Designing a small binder for ribosome hibernation promoting factor

The target is ribosome hibernation promoting factor from Planctomycetota, a member of a protein family that helps bacteria keep idle ribosomes dormant. Its binding site spans helical surface, part of a sheet and the adjoining loops, and our starting binder is a helical miniprotein of 69 residues.

Target sequence: MQVTVSARHMEVSQKLREYAEEKAQKFPHFYDRVLSAEIVFDVEGIRHRCDIIVRGDHHTTFVAKEEHENPYAAFDAAEKDLERQLNRHKERHRNRKHPGMDGSPGGA

Starting binder: FAEEVRTLEAKLATIQEGHGADSPVARRFAAMLDEVKAGGRLTPEQQRAMLRVFQDAMDEYYYRVFRGQ

Here is the predicted structure of the unmutated complex.
């Protein structure tokens, strides 16, 4: 999986970059068809933003955007949002076999 | 300005949680925040200085937590 970290209007410290890159390596564990993660940090005044764009096979795209006064917290919130999205996507494909055949009355 | 102060107060609370309220970095950031409040505005110089102090504090804290996992 390819991981990129970039920033707008700020510099990314080596420690922040390492933190984000290491945490992003976990995305394939939630959904193994992830191909890339793009992590973009930004600051407006004294508030930070973290956007994470995860791309998977078949043109799937998962996006999280979070703001926080702490860039680590913005990333953590965005990363947790993506974990939830990826896991739901994986379970949705897997659950197609269980909750009823092809979305029958037990299924949503 | 009030929203900027609230954000800086949230940053201070985060430093205090990770480093302790009596830590040198927490006391330094609190003093910088007091100067901002006394001046009635956040200058670009103060903004840059406070962001640097905060980032260094978070880099140190998260490095410990991250490496401890």
């Amino acid at each position: 999986m390819q991981v990129t970290v970039s920033a707008r209007h700020m510099e990314v410290s080596q420690k922040l970059r390492e933190y984000a890159e290491e945490k992003a390596q976990k995305f394939p564990h939630f959904y193994d068809r992830v191909l890339s993660a793009e992590i973009v940090f930004d600051v407006e005044g004294i508030r930070h933003r973290c956007d994470i764009i995860v791309r998977g096979d078949h043109h799937t795209t998962f996006v999280a955007k979070e703001e926080h006064e702490n860039p680590y917290a913005a990333f953590d919130a965005a990363e947790k949002d993506l974990e939830r999205q990826l896991n739901r996507h994986k379970e949705r494909h897997r659950n197609r076999k269980h909750p009823g055949m092809d979305g029958s009355p037990g299924g949503a | 300005f009030a929203e900027e102060v609230r954000t800086l107060e949230a940053k201070l609370a985060t430093i205090q949680e990770g480093h302790g309220a009596d830590s040198p970095v927490a006391r330094r950031f609190a003093a910088m925040l007091d100067e901002v409040k006394a001046g009635g505005r956040l200058t670009p110089e103060q903004q840059r200085a406070m962001l640097r102090v905060f980032q260094d504090a978070m880099d140190e804290y998260y490095y410990r937590v991250f490496r401890g996992q």

Every structure and binding effect here is a computed prediction, unmeasured and possibly mistaken.

At one end of the site, the target's Ile46 is surrounded by binder residues Glu4, Thr7, Leu8 and Lys11 from the first helix, Leu42 from a loop, and Gln47 and Leu51 from the third helix. That third helix continues across the target's Asn70 and Tyr72 toward its Lys15 and Tyr19. Each candidate is made from, and compared with, the best binder so far, which we call the parent sequence. All mutations are in the binder.

What happens with Gln47→Leu and Tyr62→Ile, at opposite ends of the third helix? Predicted binding is weaker. In the parent sequence, Gln47 hydrogen-bonds to the backbone of target Gly45, while Tyr62 lies against target Tyr19 and Tyr72. Leucine cannot make that side-chain bond and isoleucine has no ring, so either loss could matter, but the candidate cannot be placed reliably on the target.

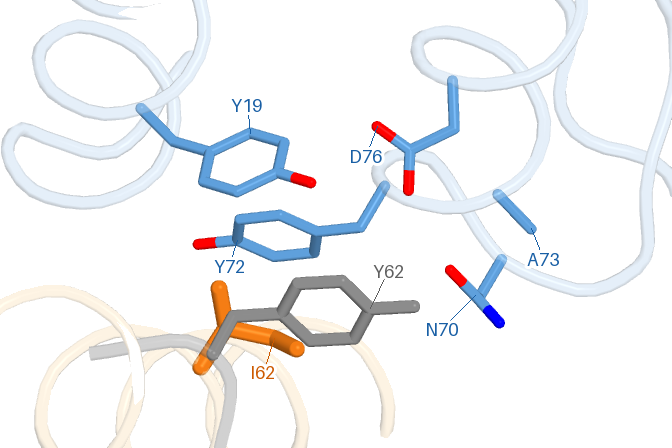
Tyr62→Ile near target Tyr19 and Tyr72, with the old side chain in gray, the new in orange and target residues in blue. Each close-up shows one of several predicted models, with close polar atoms joined by dashes; only those that persist from model to model count as bonds in the text.

Suppose we pair Gln47→Leu with Thr7→Asn in the first helix? Computed binding goes down. Leu47 still touches target Gly45 and Ile46 but lacks the hydrogen bond, and Asn7 keeps threonine's contact with target Ile46 while losing Glu69. New polar contacts with target His48 and Glu18 appear elsewhere, apparently without making up the difference. We cannot divide the blame between the mutations.

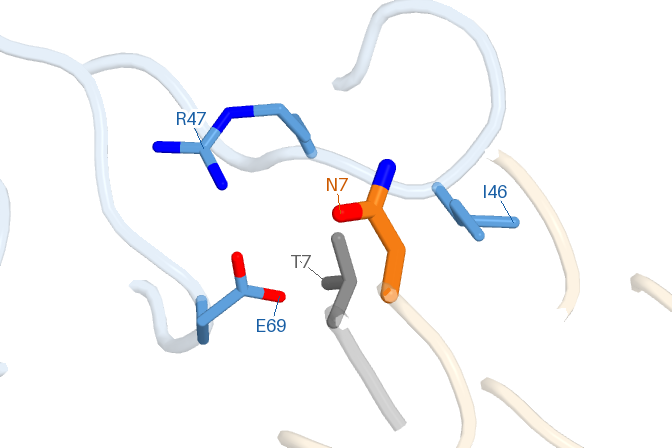
Thr7→Asn beside target Ile46, Arg47 and Glu69.

How do Asp59→Glu and Tyr63→Phe fare in the third helix? They are expected to reduce affinity sharply. The binder's Asp59 hydrogen-bonds to target Ser13 and Tyr72, and both original residues touch target Lys15. Glutamate keeps the charge, but its extra carbon may push the carboxylate out of position. That is an inference, since two residues change and no dependable complex emerges.

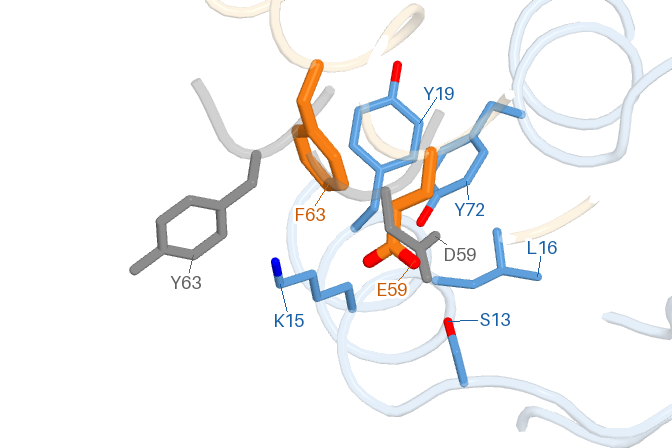
Asp59→Glu and Tyr63→Phe with target Ser13, Lys15 and Tyr72.

What about Leu8→Val with Asp59→Trp? Predicted binding is weaker, and the binder's placement is uncertain. Valine shortens a first-helix side chain that rests on target Ile46. Tryptophan puts a bulky ring where a small acid bonds to target Ser13 and Tyr72. Either could spoil the fit.

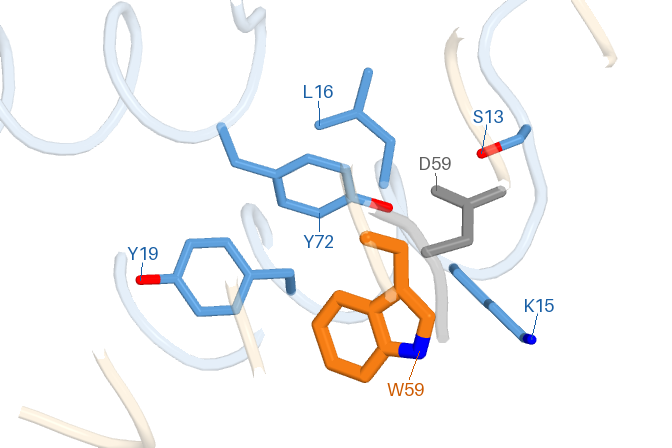
Asp59→Trp among target Ser13, Lys15 and Tyr72.

Does Glu4→Phe, near the start of the first helix, make a difference? Computed binding stays about level, and the mutation is not kept. Phenylalanine touches target Ile46 just as glutamate does. Elsewhere the binder's Arg67 gains a salt bridge to target Glu18, while its Leu42 loses touch with Ile46.

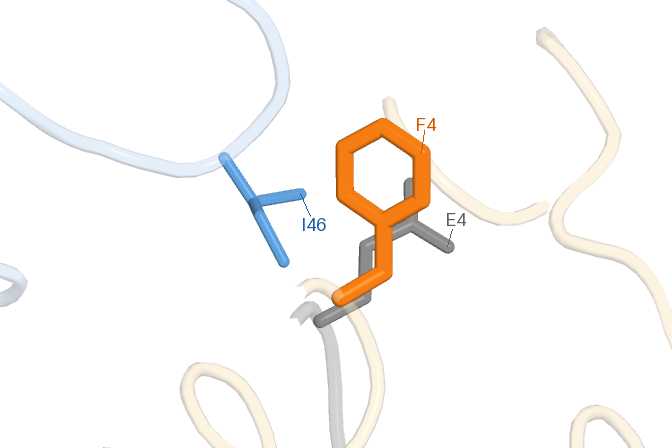
Glu4→Phe next to target Ile46.

And Glu4→Met? Predicted binding is essentially unchanged, so the starting design remains the parent sequence. Methionine also reaches target Ile46, but binder Leu42 and Gln47 lose contact with it, while binder Lys11 gains a hydrogen bond to target His48. With an acid, a ring and a flexible nonpolar chain faring alike, position 4 seems permissive.

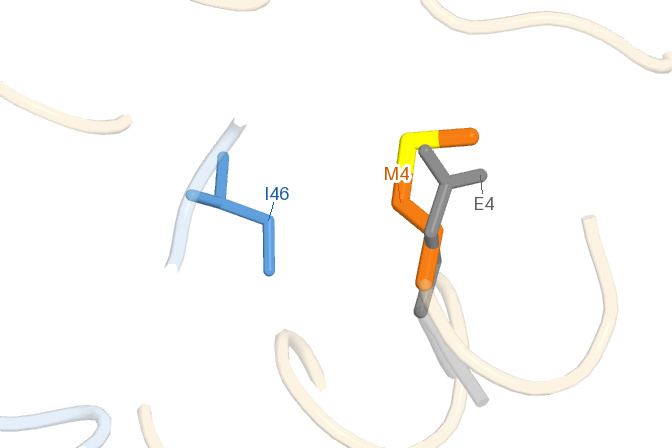
Glu4→Met next to target Ile46.

What would you expect from Thr7→Ile with Gln55→Leu? Expected affinity hardly moves, and neither is retained. Ile7 stays on target Ile46 and trades target Glu69 for Arg47, which also forms a salt bridge with binder Glu3. Midway along the third helix, Gln55 only grazes target Glu11 and Ser13, whereas leucine settles against target His48 and Pro71. Added contacts need not mean stronger predicted binding.

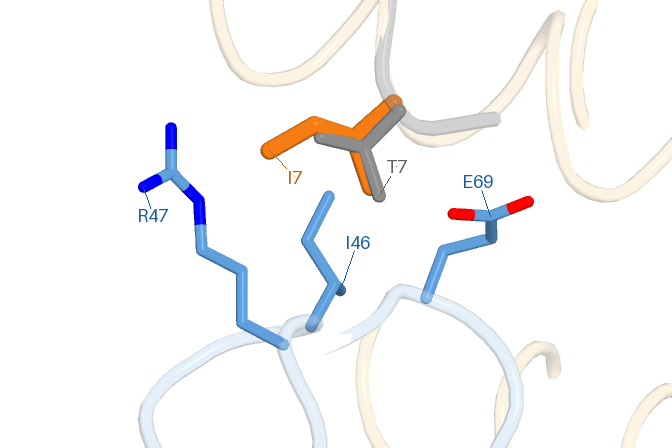
Thr7→Ile with target Ile46, Arg47 and Glu69.

Where do Lys11→Met and Tyr63→Asp take us? Computed binding goes up, and this candidate becomes the parent sequence. Met11 gives up lysine's hydrogen bonds to the backbone of target Ile46 and Glu69, and simply rests against Glu69. Asp63 keeps tyrosine's contact with target Lys15 and adds a salt bridge to it, while binder Arg67 pairs with target Glu18 and Glu22. Better charge matching plausibly outweighs the contacts lost along the first helix, although neither mutation is tested alone.

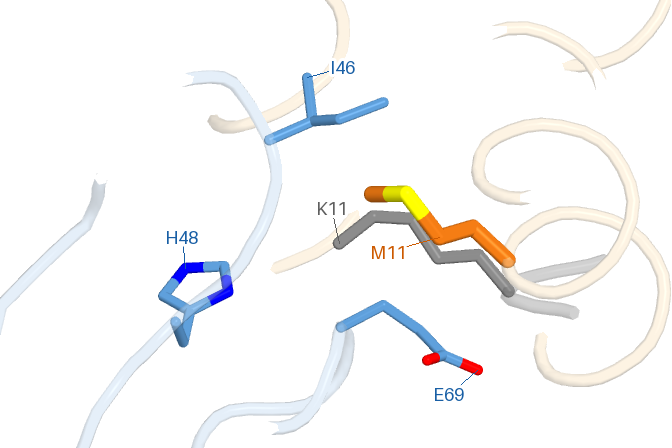
Lys11→Met near target Ile46, His48 and Glu69.

What follows from Gln47→His and Arg67→Glu? The pair is expected to reduce affinity. Histidine preserves glutamine's hydrogen bond to target Gly45 and its contact with Ile46. Glu67, near the end of the third helix, loses arginine's salt bridges to target Glu18 and Glu22, and binder Asp59 no longer nestles against target Tyr72. The charge reversal is the likelier cause, since it sets an acid near other acids.

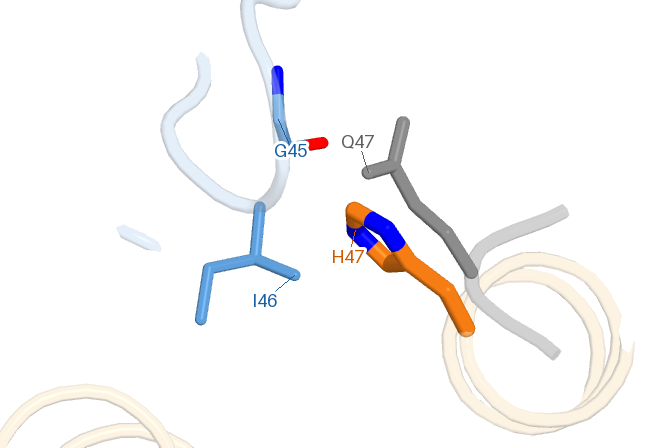
Gln47→His beside target Gly45 and Ile46.

What does Phe1→Met do at the binder's amino terminus? Predicted binding is much stronger, and Met1 joins the parent sequence. Neither side chain makes lasting contact with the target, so the contacts do not explain this large effect.

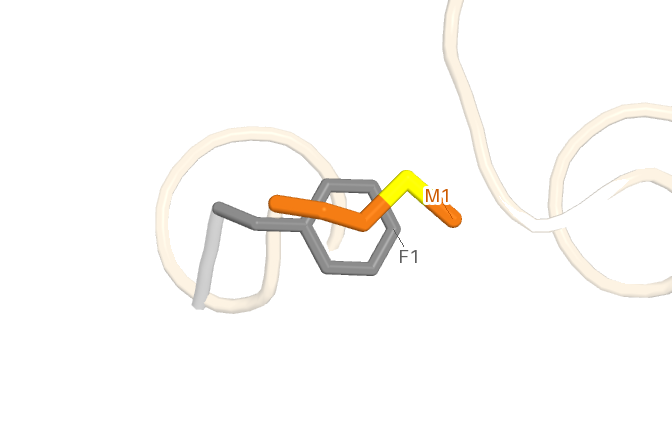
Phe1→Met, with no target residue near enough to draw.

How about Gly18→Ala together with Gln55→Tyr? This is expected to enhance affinity, and both are carried forward. Where glutamine only brushes the target, Tyr55 hydrogen-bonds to target His48 and lies against both it and Pro71. Binder Leu42 also regains target Ile46. Ala18 has no persistent target contact, like the glycine before it, but may steady the first helix, since alanine favors helical structure. Either mutation, or both, could supply the gain.

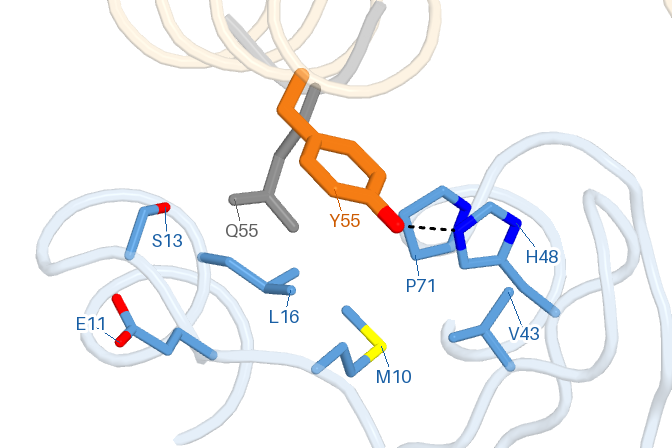
Gln55→Tyr with target His48, Pro71 and their neighbors.

What if we combine Met1→Phe with Leu42→Arg? Computed binding drops steeply. The loop's leucine sits against target Ile46, whereas arginine scarcely reaches it. Binder Leu51 loses Ile46 too, and Gln47 fits less closely against target Gly45, though binder Met11 picks up Ile46. A charge may disturb this nonpolar cluster, but undoing the favorable mutation at position 1 could itself account for much of the drop.

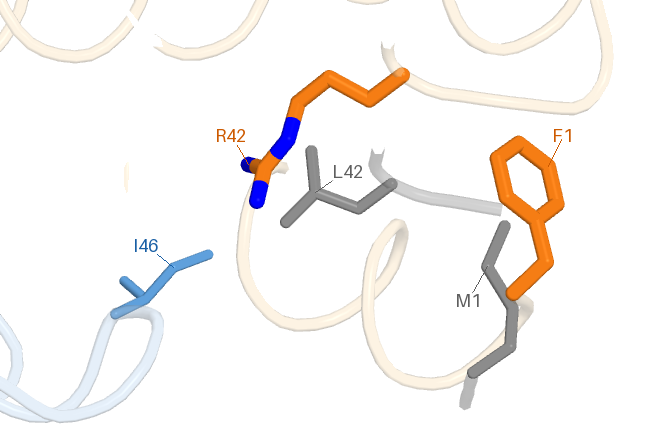
Leu42→Arg and Met1→Phe, shown with target Ile46.

How does a candidate with Thr14→Ser and Tyr55→Glu compare? Predicted binding is about the same, and the parent sequence stands. Position 14, in the first helix, only skims the target with either residue. Glu55 loses target Pro71 but still touches and hydrogen-bonds to His48, while binder Leu51 and Phe54 gain contacts with target Val43 and Glu69, respectively. The bond to His48 may matter more than the ring, or those new contacts may compensate.

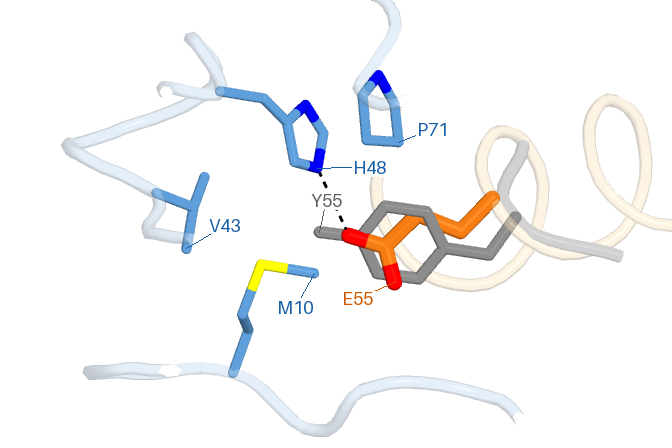
Tyr55→Glu near target Val43, His48 and Pro71.

What is the effect of Arg67→Asp alone? Computed binding goes down. Arginine's salt bridge to target Glu18 disappears, aspartate finds no stable partner, and binder Asp59 loses its close fit against target Tyr72. This echoes the candidate carrying Glu67 and suggests that an acid is poorly suited to this negatively charged patch.

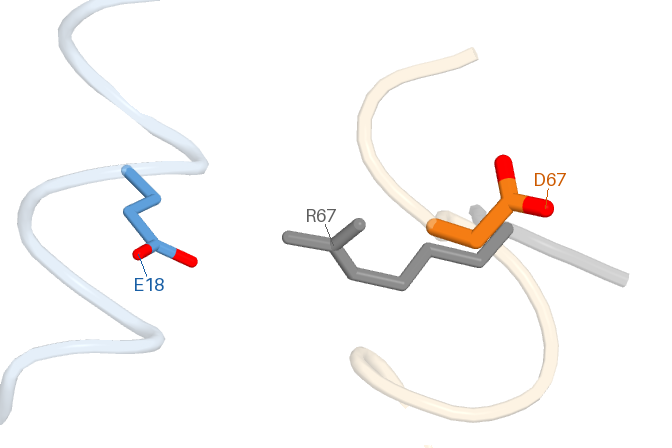
Arg67→Asp with target Glu18.

And Phe54→Asp, in the middle of the third helix? Predicted binding is far weaker. The phenylalanine ring lies against target Asn70, while aspartate makes only glancing contact with Asn70 and Glu69. This single mutation probably costs a broad packing surface, and it also brings a negative charge near the target's glutamate.

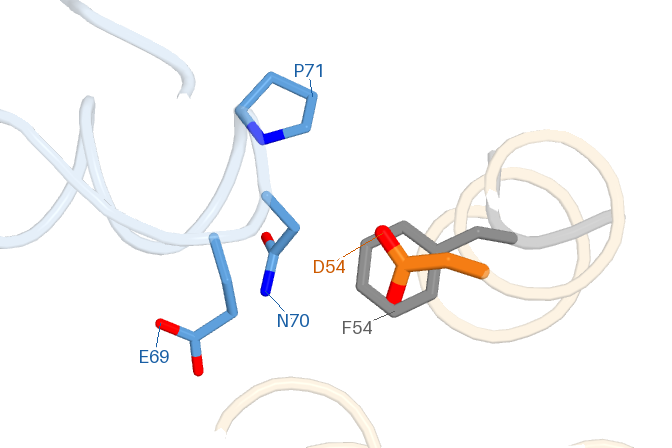
Phe54→Asp beside target Glu69, Asn70 and Pro71.

What comes of Met11→Tyr with Tyr62→Ile? They are expected to reduce affinity greatly, and no trustworthy arrangement of the complex is found. In the parent sequence, Met11 touches target Glu69 and Tyr62 meets target Tyr19 and Tyr72. Ile62 has now appeared in two unfavorable candidates, which casts suspicion on it, though crowding by Tyr11 is also possible.

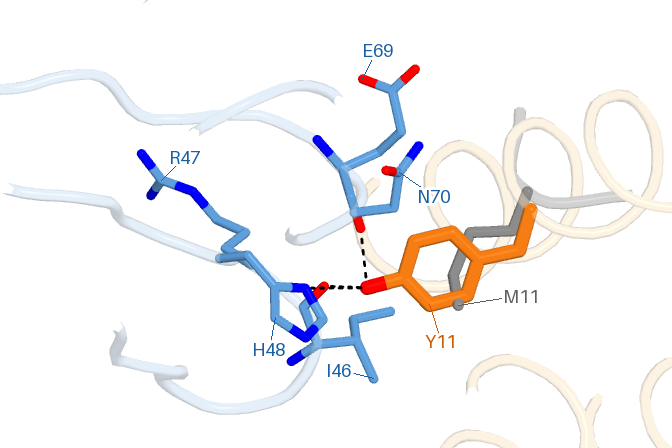
Met11→Tyr near target Ile46, His48 and Glu69.

Suppose the mutations are Asp59→Glu and Tyr62→Phe? Computed binding falls a long way, leaving the binder without a well-defined position. Both original residues contact target Tyr72, with Asp59 also bonding to target Ser13 and Tyr62 touching target Tyr19. Adding just a methylene and removing a hydroxyl is enough, which suggests exacting geometry here. Glu59 is shared with an earlier large loss, but is never isolated.

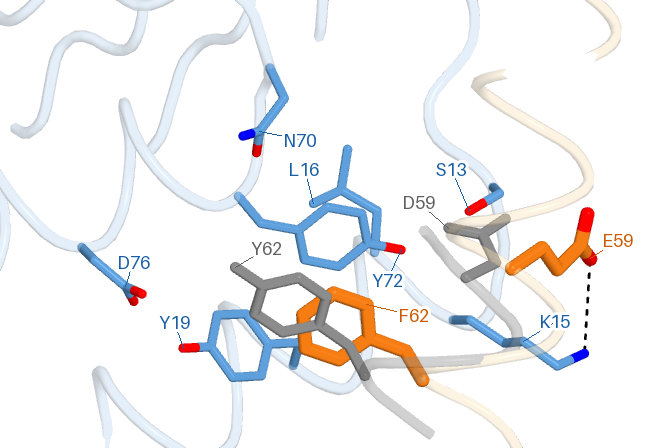
Asp59→Glu and Tyr62→Phe among target Ser13, Tyr19 and Tyr72.

What do you make of Gln47→Leu with Tyr62→Leu? Predicted binding is much weaker. The pair removes the amide that bonds to target Gly45 and the ring that meets target Tyr19 and Tyr72. The modelled complex is too uncertain to show new contacts, but nonpolar character alone seems insufficient at one or both positions.

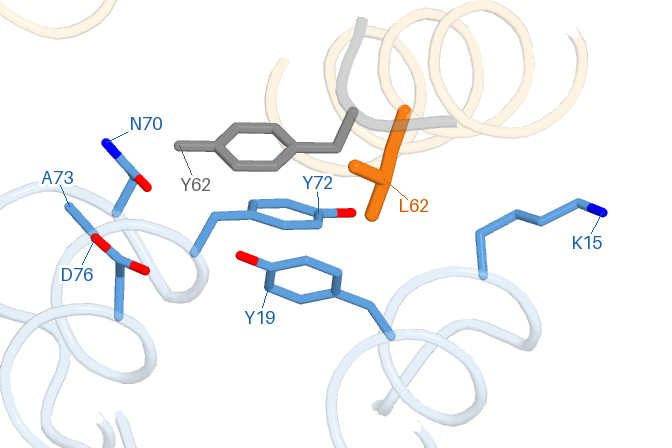
Tyr62→Leu with target Tyr19, Tyr72 and Asp76.

How does the binder respond to Leu42→His and Asp59→Ser? Computed binding goes down sharply, with no reliable placement on the target. Histidine is more polar than the leucine that rests on target Ile46. Serine lacks aspartate's charge near target Lys15 and may be too short to bridge target Ser13 and Tyr72. Either could contribute.

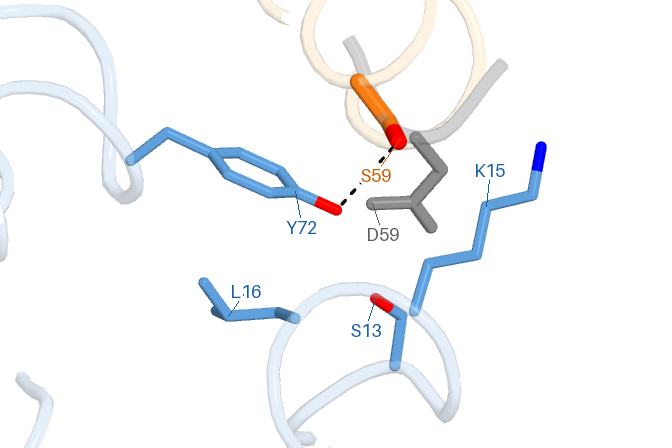
Asp59→Ser near target Ser13, Lys15 and Tyr72.

The best design overall therefore carries Phe1→Met, Lys11→Met, Gly18→Ala, Gln55→Tyr and Tyr63→Asp. Its predicted binding is far stronger than that of the starting binder, and its interface is modelled with confidence.

Final binder: MAEEVRTLEAMLATIQEAHGADSPVARRFAAMLDEVKAGGRLTPEQQRAMLRVFYDAMDEYYDRVFRGQ

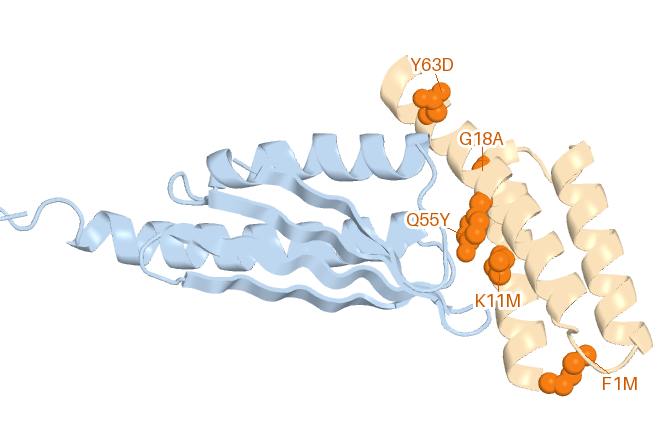
The whole final complex, with the target in pale blue, the binder in pale orange and side chains that differ from the start as orange spheres.

So what does this target want from a binder? The predictions favor a largely nonpolar cradle for the target's Ile46, built from binder Thr7, Leu8, Leu42 and Leu51, with a hydrogen-bond donor at position 47 for the backbone of target Gly45. In the middle of the site, they favor Phe54 and Met58 against target Asn70, and a residue at 55, such as tyrosine, that can hydrogen-bond to target His48. Farther along, they favor the short acid Asp59 bonded to target Ser13 and Tyr72, with the rings of binder Tyr62 and Phe66 on target Tyr19. Complementary charges complete the interface, with binder Asp63 facing target Lys15 and binder Arg67 facing target Glu18.

The predictions also favor keeping the binder's Met1, for reasons its contacts do not reveal, along with Met11 and Ala18, whose individual contributions are unknown. They argue against an acid at binder position 54 or 67. With less certainty, because these mutations come only in pairs, they also argue against leucine at 47, a polar or charged replacement for Leu42, and replacing Asp59 or Tyr62, even with a close chemical relative.